# Fitting an antibody to the loops of a DUF5615 protein

A site made largely of loops poses an awkward chemical problem: a binder has to replace the water around exposed backbone and polar side chains while also covering scattered nonpolar patches. That was the situation for this antibody Fv against the DUF5615 domain-containing protein from Candidatus Levybacteria. Every structure and binding verdict here came from computation, not experiment.

Target: MPRKFHKHKLLLDEGLYPKNVLRRTNNRHNVKHIKHDLNKGGIKDEEVYEIARKQKRIIITYNNDDFRKLAKKSEDTGVIGIAQGITPEELDKRLNSLLSKSSGKSFYGKYTPLSHNG

Starting Fv: VH: QVQLVQSGAEVKKPGSSVKVSCKASGYNFTKFVISWVRQAPGQGLEWIGGIDVKNDVANYNAKFQGRVTITVDKSTTTAYMELSSLRSEDTAVYFCARISLGIRLNEGEVWGQGTTVTVSS VL: DIQMTQSPSSLSASVGDRVTITCKASQSIYNFLAWYQQKPGKAPKFLIYAADIRASGVPDRFSGSGSGTDFTLTISSLQPEDFATYFCQQRYQYPFTFGQGTKLEIK

The predicted pose of the binder on its target:
Amino acid sequence: MPRKFHKHKLLLDEGLYPKNVLRRTNNRHNVKHIKHDLNKGGIKDEEVYEIARKQKRIIITYNNDDFRKLAKKSEDTGVIGIAQGITPEELDKRLNSLLSKSSGKSFYGKYTPLSHNG
Amino acid sequence: QVQLVQSGAEVKKPGSSVKVSCKASGYNFTKFVISWVRQAPGQGLEWIGGIDVKNDVANYNAKFQGRVTITVDKSTTTAYMELSSLRSEDTAVYFCARISLGIRLNEGEVWGQGTTVTVSS
Amino acid sequence: DIQMTQSPSSLSASVGDRVTITCKASQSIYNFLAWYQQKPGKAPKFLIYAADIRASGVPDRFSGSGSGTDFTLTISSLQPEDFATYFCQQRYQYPFTFGQGTKLEIK
């Protein structure tokens, strides 16, 4: 059966690329960047998490312990963690693949690693 | 404090293999990518490949056509680059470098001192 | 593969001069560009990342600019220790290709 499309709401952490670099993902999903779209560069991870919680956005960030701990605090947001070796080009492809395999709230209340497999 | 120390110079015959080591110290080895770069005499820099140390996933420049293998030993915090079927054009200085692909970049890059590999008959 | 073309291949300048080196990518690499300095017999030294951010410990006379396909490295007031070869490298996709280098000679 064809997979039902679900438009996710994403928040790119400051350490990630602007949304136009993630062309495939940005064309299919609601993407904001904390610095380039929300003008909130230089804020702490807890503040990024609170913004994502209020807007019900899934945080996209490089794998770090702070977000791994934060991810469990609320069912109104979640975290997707990016492996160190994934290039910008591969990130767009693999993130889009991950999002198309999952629906609605499947990322919320937890930390989901984005593997090299996709 | 952060250091990458490479193995010593090698003289090799065509058709043989070389394995260069890169011992890392002073940081969390699994937090970064190790990249390998070479420089032939009088020439520019050429990217060979790199490895995501945490996940043990290597990526290679297709120019080397499967002649290169990059591995890590996490217990000794050492990366290895092995180049097989050596040719005279493989004569170069081989560098390892600790890099981050993320934009959280105040931790910087660190390079090894280089390993000269000479391929001659 | 993304080809990186540097310009000029070499240049001579005097202490105190403002020097500009350019780097052009064969396709958009957004801001995923690094600059390196290499002195003879030494490993490359990381100067600039994300096109315009200085690495730790790099003097403020070094600056980078550009996005997309066209990038520049500027040294605002050349010092004797800046004699070196400079390389750009794209970090957008594998293989992480380098420009051919620009040799800066101090007169």

Numbering is sequential along each chain, and antibody residues are marked heavy or light. The parent means the best design so far.

## Light CDR3 and the heavy loops around target Q84 to E89

The first mutant was light Q93->P, replacing a glutamine that rested against target E89. Compared with the parent, it was predicted to be far worse. The model could not place it reliably, so its contacts were unknown. Proline restricts the backbone and may have disturbed the neighbouring main-chain hydrogen bond between light Y92 and target E89.

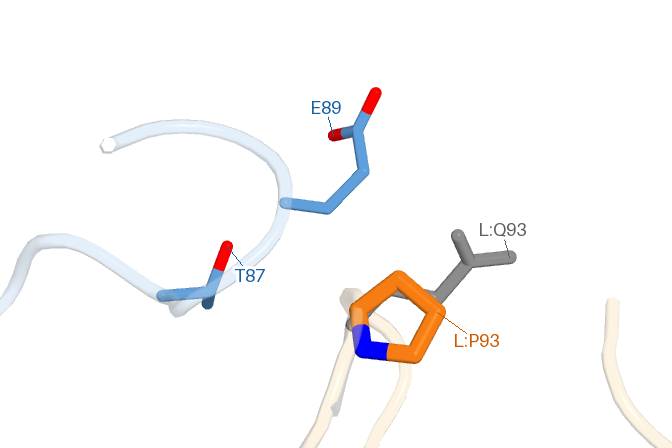
Light Q93->P is overlaid on the parent's pose near target T87 and E89, with the old side chain gray, the new one orange and target residues blue. The close-ups each come from a single predicted structure, whose polar contacts are dashed; a bond that most other predictions lack is treated as absent in the text.

Next came heavy D52->Y/light Y92->F. The aspartate had hydrogen-bonded to target H116 and the backbone of target G85, while the tyrosine lay against target P88 and E89. Against the target, this mutant was expected to perform far worse than the parent, and no dependable pose emerged. Phenylalanine keeps the ring and backbone, so the bulky replacement for aspartate was the likelier culprit, though neither edit was tested alone.

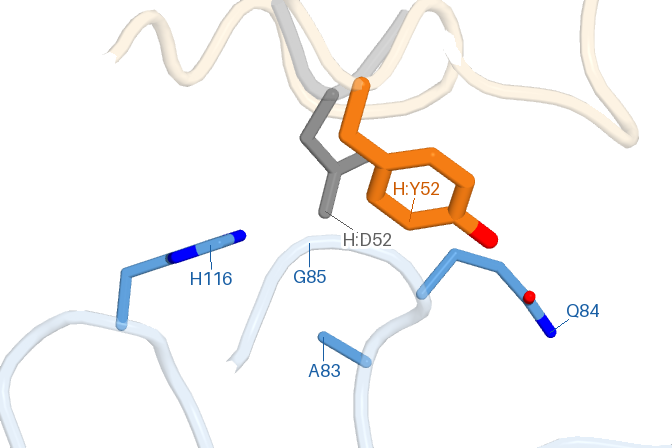
Heavy D52->Y is overlaid on the parent's pose beside target Q84, G85 and H116.

Heavy V33->I/heavy L101->F enlarged two residues that touched target Q84 and G85, respectively. The modelled grip was far looser than before, with no trustworthy structure. Crowding against the target loop was plausible, but the pairing left open which edit was responsible.

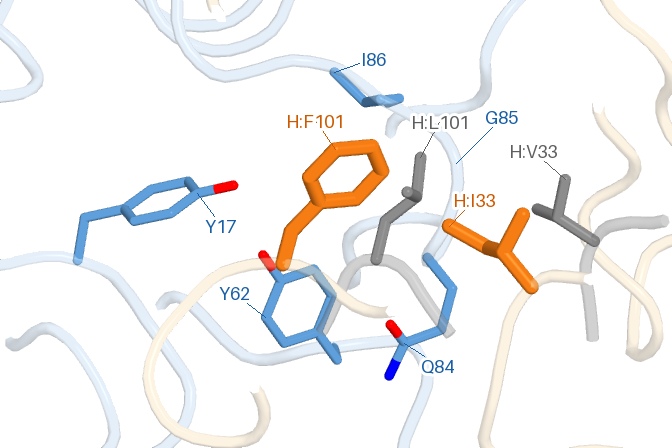
Heavy V33->I/heavy L101->F is shown with target Y62, Q84 and G85.

Heavy V57->N/heavy I103->V changed a valine lying on target H116 and an isoleucine that met target Y17 and made a backbone hydrogen bond to target G15. The prediction came out far below the parent and left the pose unresolved. One edit added polarity and the other removed a carbon, so either could have thinned the nonpolar cover over a target ring.

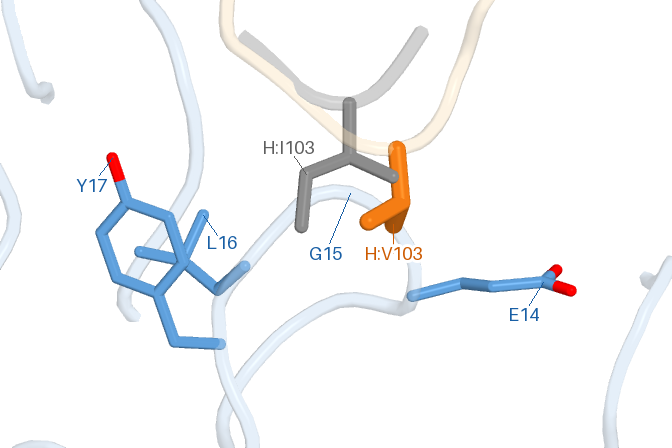
Heavy I103->V is shown beside target G15, L16 and Y17.

Heavy D52->L/heavy K54->L/heavy S100->K replaced the aspartate bonded to target G85 and H116, a lysine near the like-charged target R68, and a serine that grazed target Q84. This mutant was predicted to perform far worse than the parent and could not be placed with confidence. Any relief from charge repulsion may have been outweighed by lost hydrogen bonds or by the long new lysine.

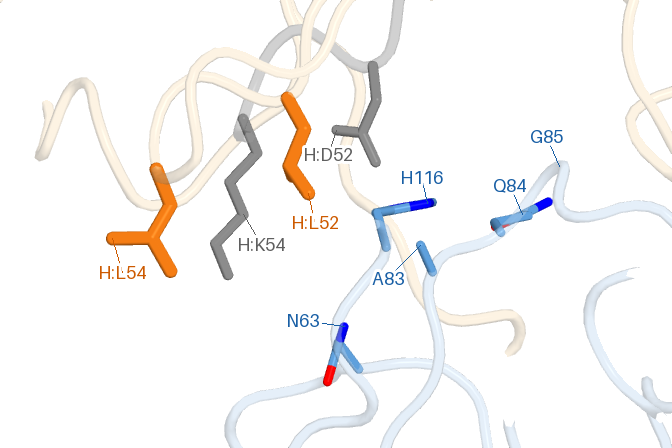
Heavy D52->L/heavy K54->L is shown with target N63, Q84, G85 and H116.

## The rim at target E90 and the backbone of target G85

Heavy N59->R/light R91->F altered residues that only brushed target E90 and P88, respectively. Its computed grip was looser than the parent's, and its pose was uncertain. Such faint original contacts did not explain the loss.

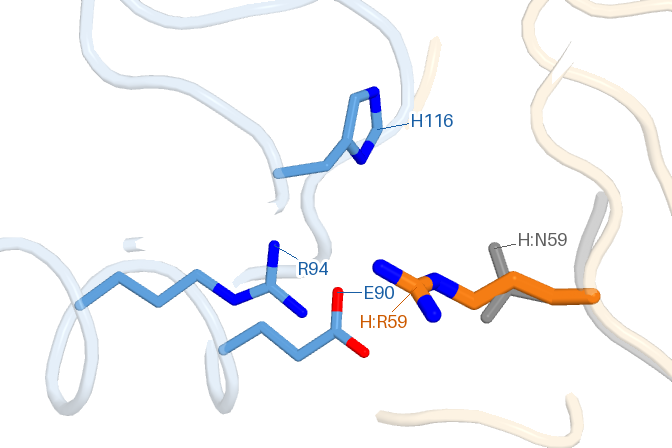
Heavy N59->R is overlaid on the parent's pose near target E90, R94 and H116.

Heavy D52->A/light Y94->D changed two residues hydrogen-bonded to the backbone of target G85. The aspartate also held target H116, and the tyrosine leaned on target T87. Relative to the parent, the computed result was far worse, without a reliable pose. Alanine has no polar side chain and aspartate lacks tyrosine's reach, so both links to that glycine were probably lost.

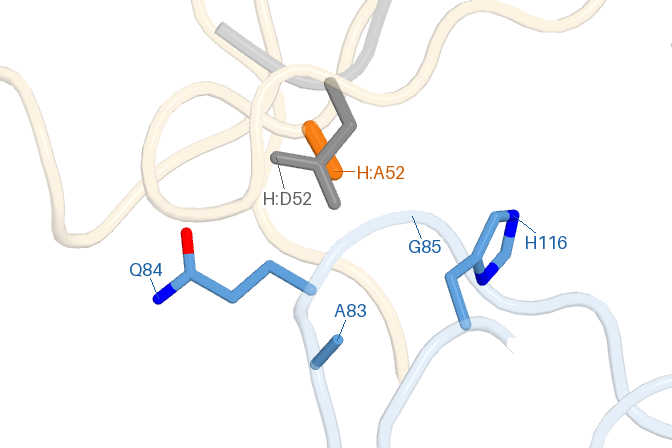
Heavy D52->A is shown beside target Q84, G85 and H116.

## Heavy CDR3 and the light CDR1 patch

Heavy R104->H/light F32->R replaced an arginine that skimmed target G15 and a phenylalanine covering target Y17, V21 and P88. Against the target, the mutant was modelled as performing far worse than the parent, with no settled binding mode. A charge may have suited that nonpolar patch poorly, although the shorter, mostly neutral histidine could also have contributed.

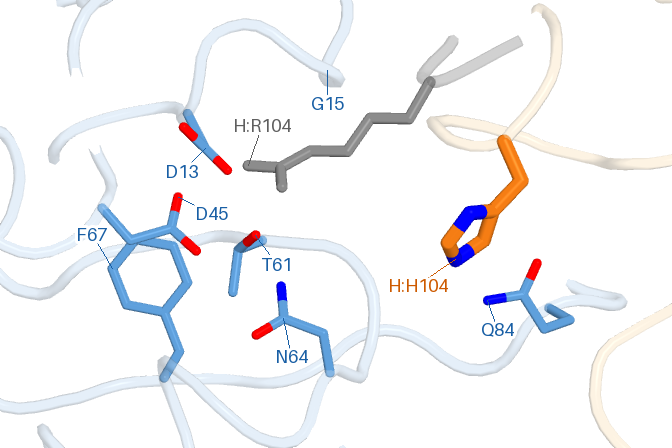
Heavy R104->H is overlaid on the parent's pose near target D13, G15 and D45.

Heavy L101->N was a lone edit to the leucine resting on target G85. The predicted grip was far looser than before, and no credible pose remained. Asparagine is close to leucine in size but polar, which suggested that this spot needed a nonpolar surface.

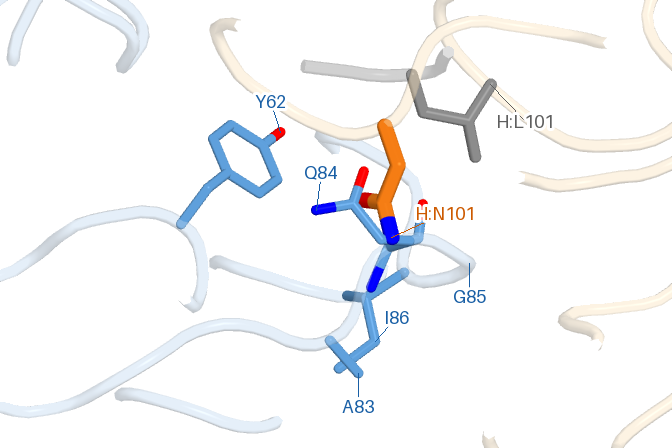
Heavy L101->N is overlaid on the parent's pose beside target Y62, Q84 and G85.

Heavy L101->M/light F32->Q revisited the leucine on target G85 and the ring over target Y17, V21 and P88. It ranked far below the parent in the prediction and gave no contacts worth trusting. Flexible methionine may have fitted less well than branched leucine, or glutamine's amide may have been costly to bury.

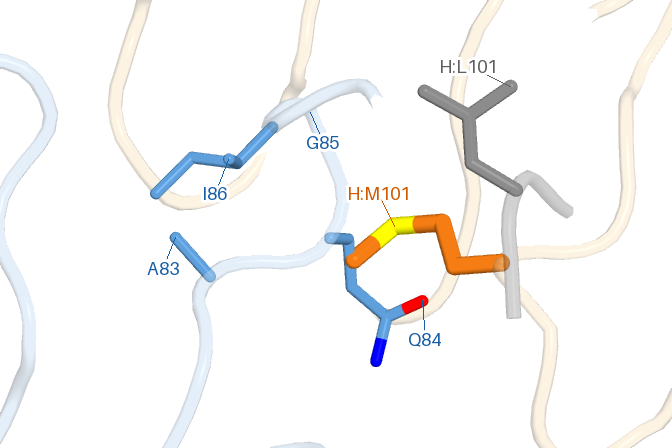
Heavy L101->M is overlaid on the parent's pose near target Q84, G85 and I86.

Heavy V33->Q/heavy G102->F/heavy I103->A changed the valine on target Q84, a glycine just reaching target Y62, and the isoleucine at target G15 and Y17. The mutant was expected to perform far worse than the parent, and its placement was unclear. Alanine probably gave up packing on target Y17, while the added ring or the longer glutamine may not have fitted.

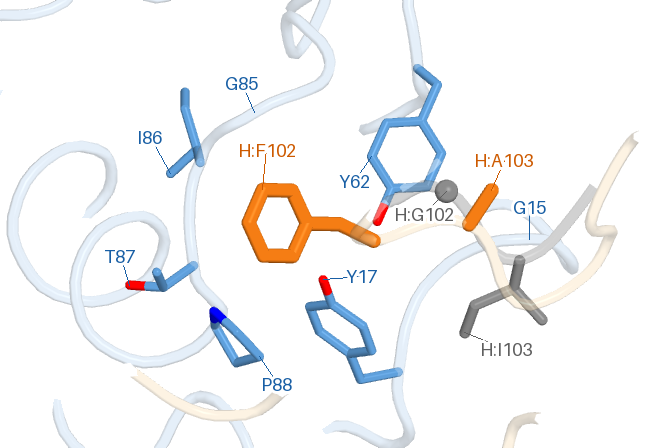
Heavy G102->F/heavy I103->A is shown with target G15, Y17 and Y62.

Heavy R104->H/light F32->D/light Y94->D replaced the arginine near target G15, the ring over target Y17, V21 and P88, and the tyrosine at target G85 and T87. Its modelled grip was far looser than the parent's, again without a dependable pose. Stripping water from two new carboxylates would likely be expensive, but the three effects could not be separated.

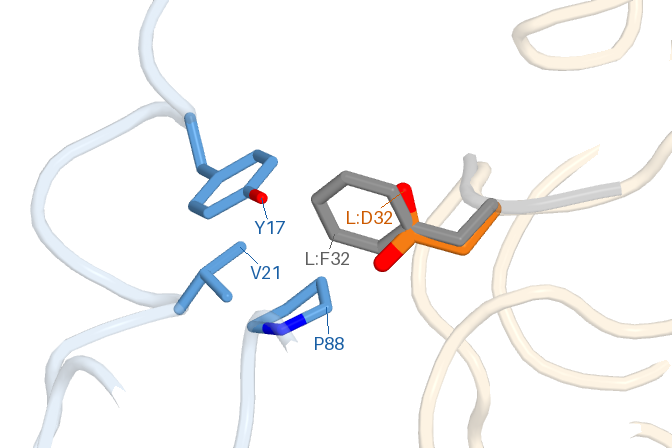
Light F32->D is overlaid on the parent's pose beside target Y17, V21 and P88.

Heavy R104->K changed only the arginine that skimmed target G15. Compared with the parent, still the starting Fv, it was predicted to be better, and it became the new parent. The lysine lightly touched target E14 and G15. A slimmer positive group may have sat more easily near the acidic side chain, though these slight contacts did not fully explain the gain.

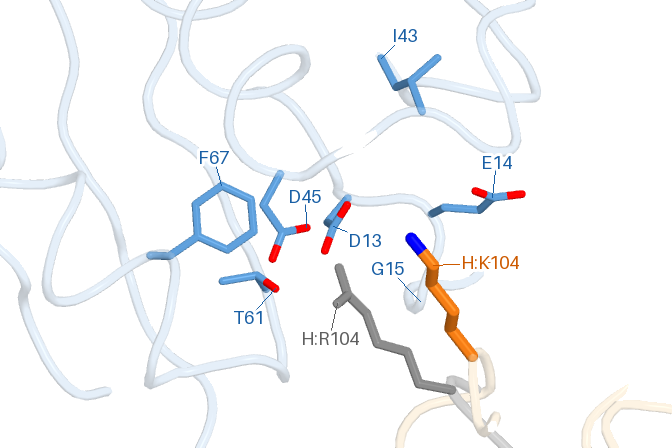
Heavy R104->K is shown with target E14, G15 and D45.

On that background came heavy V33->I/heavy G102->N/heavy N106->Q. The valine had touched target Q84, the glycine had grazed target G15 and Y62, and the asparagine had no consistent partner. Against the target, this mutant was predicted to perform far better than the parent, so all three edits were carried forward.

Heavy N102 now lay against target Y62, whereas heavy I33 only brushed target Q84 and G85, and heavy Q106 made no steady contact. Elsewhere, target Q84 gained hydrogen bonds with heavy D52 and the backbones of heavy T30 and heavy F32, and heavy K54 no longer sat close to target R68. The heavy loops seemed to have settled more favorably around the target glutamine, though no single edit could take the credit. Since isoleucine was accommodated here, heavy L101->F became the stronger suspect in their earlier pairing.

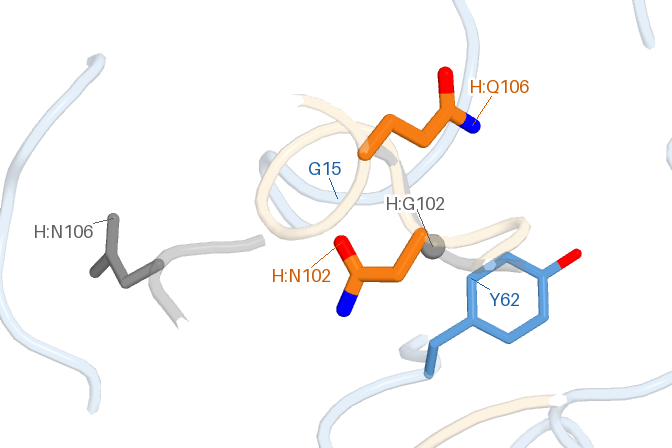
Heavy G102->N/heavy N106->Q is shown with target G15 and Y62.

Heavy N102->D/light F32->A changed the asparagine on target Y62 and the phenylalanine over target Y17, V21 and P88. The computed grip was tighter than before, and both edits were kept.

Heavy D102 stayed against target Y62, while light A32 retained only target Y17. Heavy L101 gained packing on target Y62 and heavy I103 on target L16, although heavy K54 returned to the vicinity of target R68. The light-chain ring was therefore dispensable in this setting. Removing it may have let heavy CDR3 seat more closely, but the aspartate could equally have driven the change.

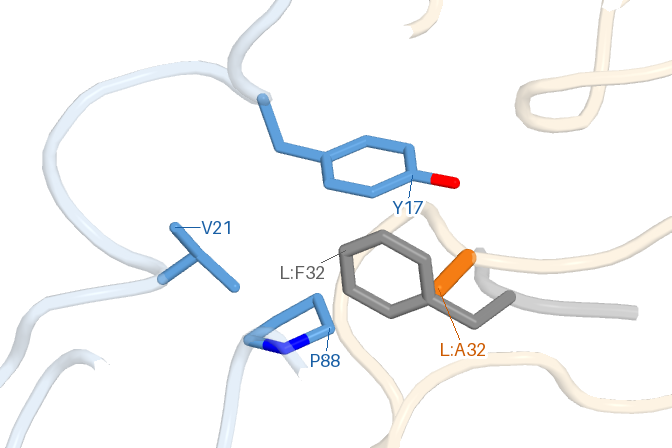
Light F32->A is shown beside target Y17, V21 and P88.

## The interface as a whole

That last mutant was the best overall, with a confidently modelled interface and a predicted ranking far above the start. It carried heavy V33->I/heavy G102->D/heavy R104->K/heavy N106->Q/light F32->A. In its structure, heavy K104 rested on target E14 and formed a salt bridge with target D45.

Final Fv: VH: QVQLVQSGAEVKKPGSSVKVSCKASGYNFTKFIISWVRQAPGQGLEWIGGIDVKNDVANYNAKFQGRVTITVDKSTTTAYMELSSLRSEDTAVYFCARISLDIKLQEGEVWGQGTTVTVSS VL: DIQMTQSPSSLSASVGDRVTITCKASQSIYNALAWYQQKPGKAPKFLIYAADIRASGVPDRFSGSGSGTDFTLTISSLQPEDFATYFCQQRYQYPFTFGQGTKLEIK

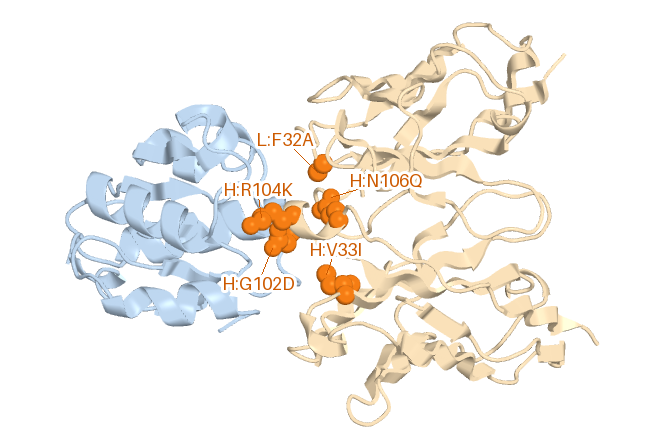
The final complex is shown with the target pale blue, the binder pale orange and side chains that differ from the start as orange spheres.

The predictions favored a binder that satisfied the polar groups around target Q84 and G85. That meant a short carboxylate at heavy D52, which also held target H116, backbone partners at heavy T30 and heavy F32, and a long hydroxyl-bearing ring at light Y94. Main-chain bonds from heavy I103 to target G15 and from light Y92 to target E89 secured the flanks.

In heavy CDR3, they favored branched nonpolar side chains at positions 101 and 103, a compact asparagine or aspartate at 102, and lysine at 104 facing the target's acidic residues. At light position 32, a small nonpolar alanine was enough.

The clearest things to avoid, each tested alone, were proline at light 93 and asparagine at heavy 101. With less certainty, because those edits came in combinations, the predictions also argued against replacing heavy D52 or light Y94, shortening heavy I103, adding rings at heavy 101 or 102, and putting charged or polar side chains at light 32.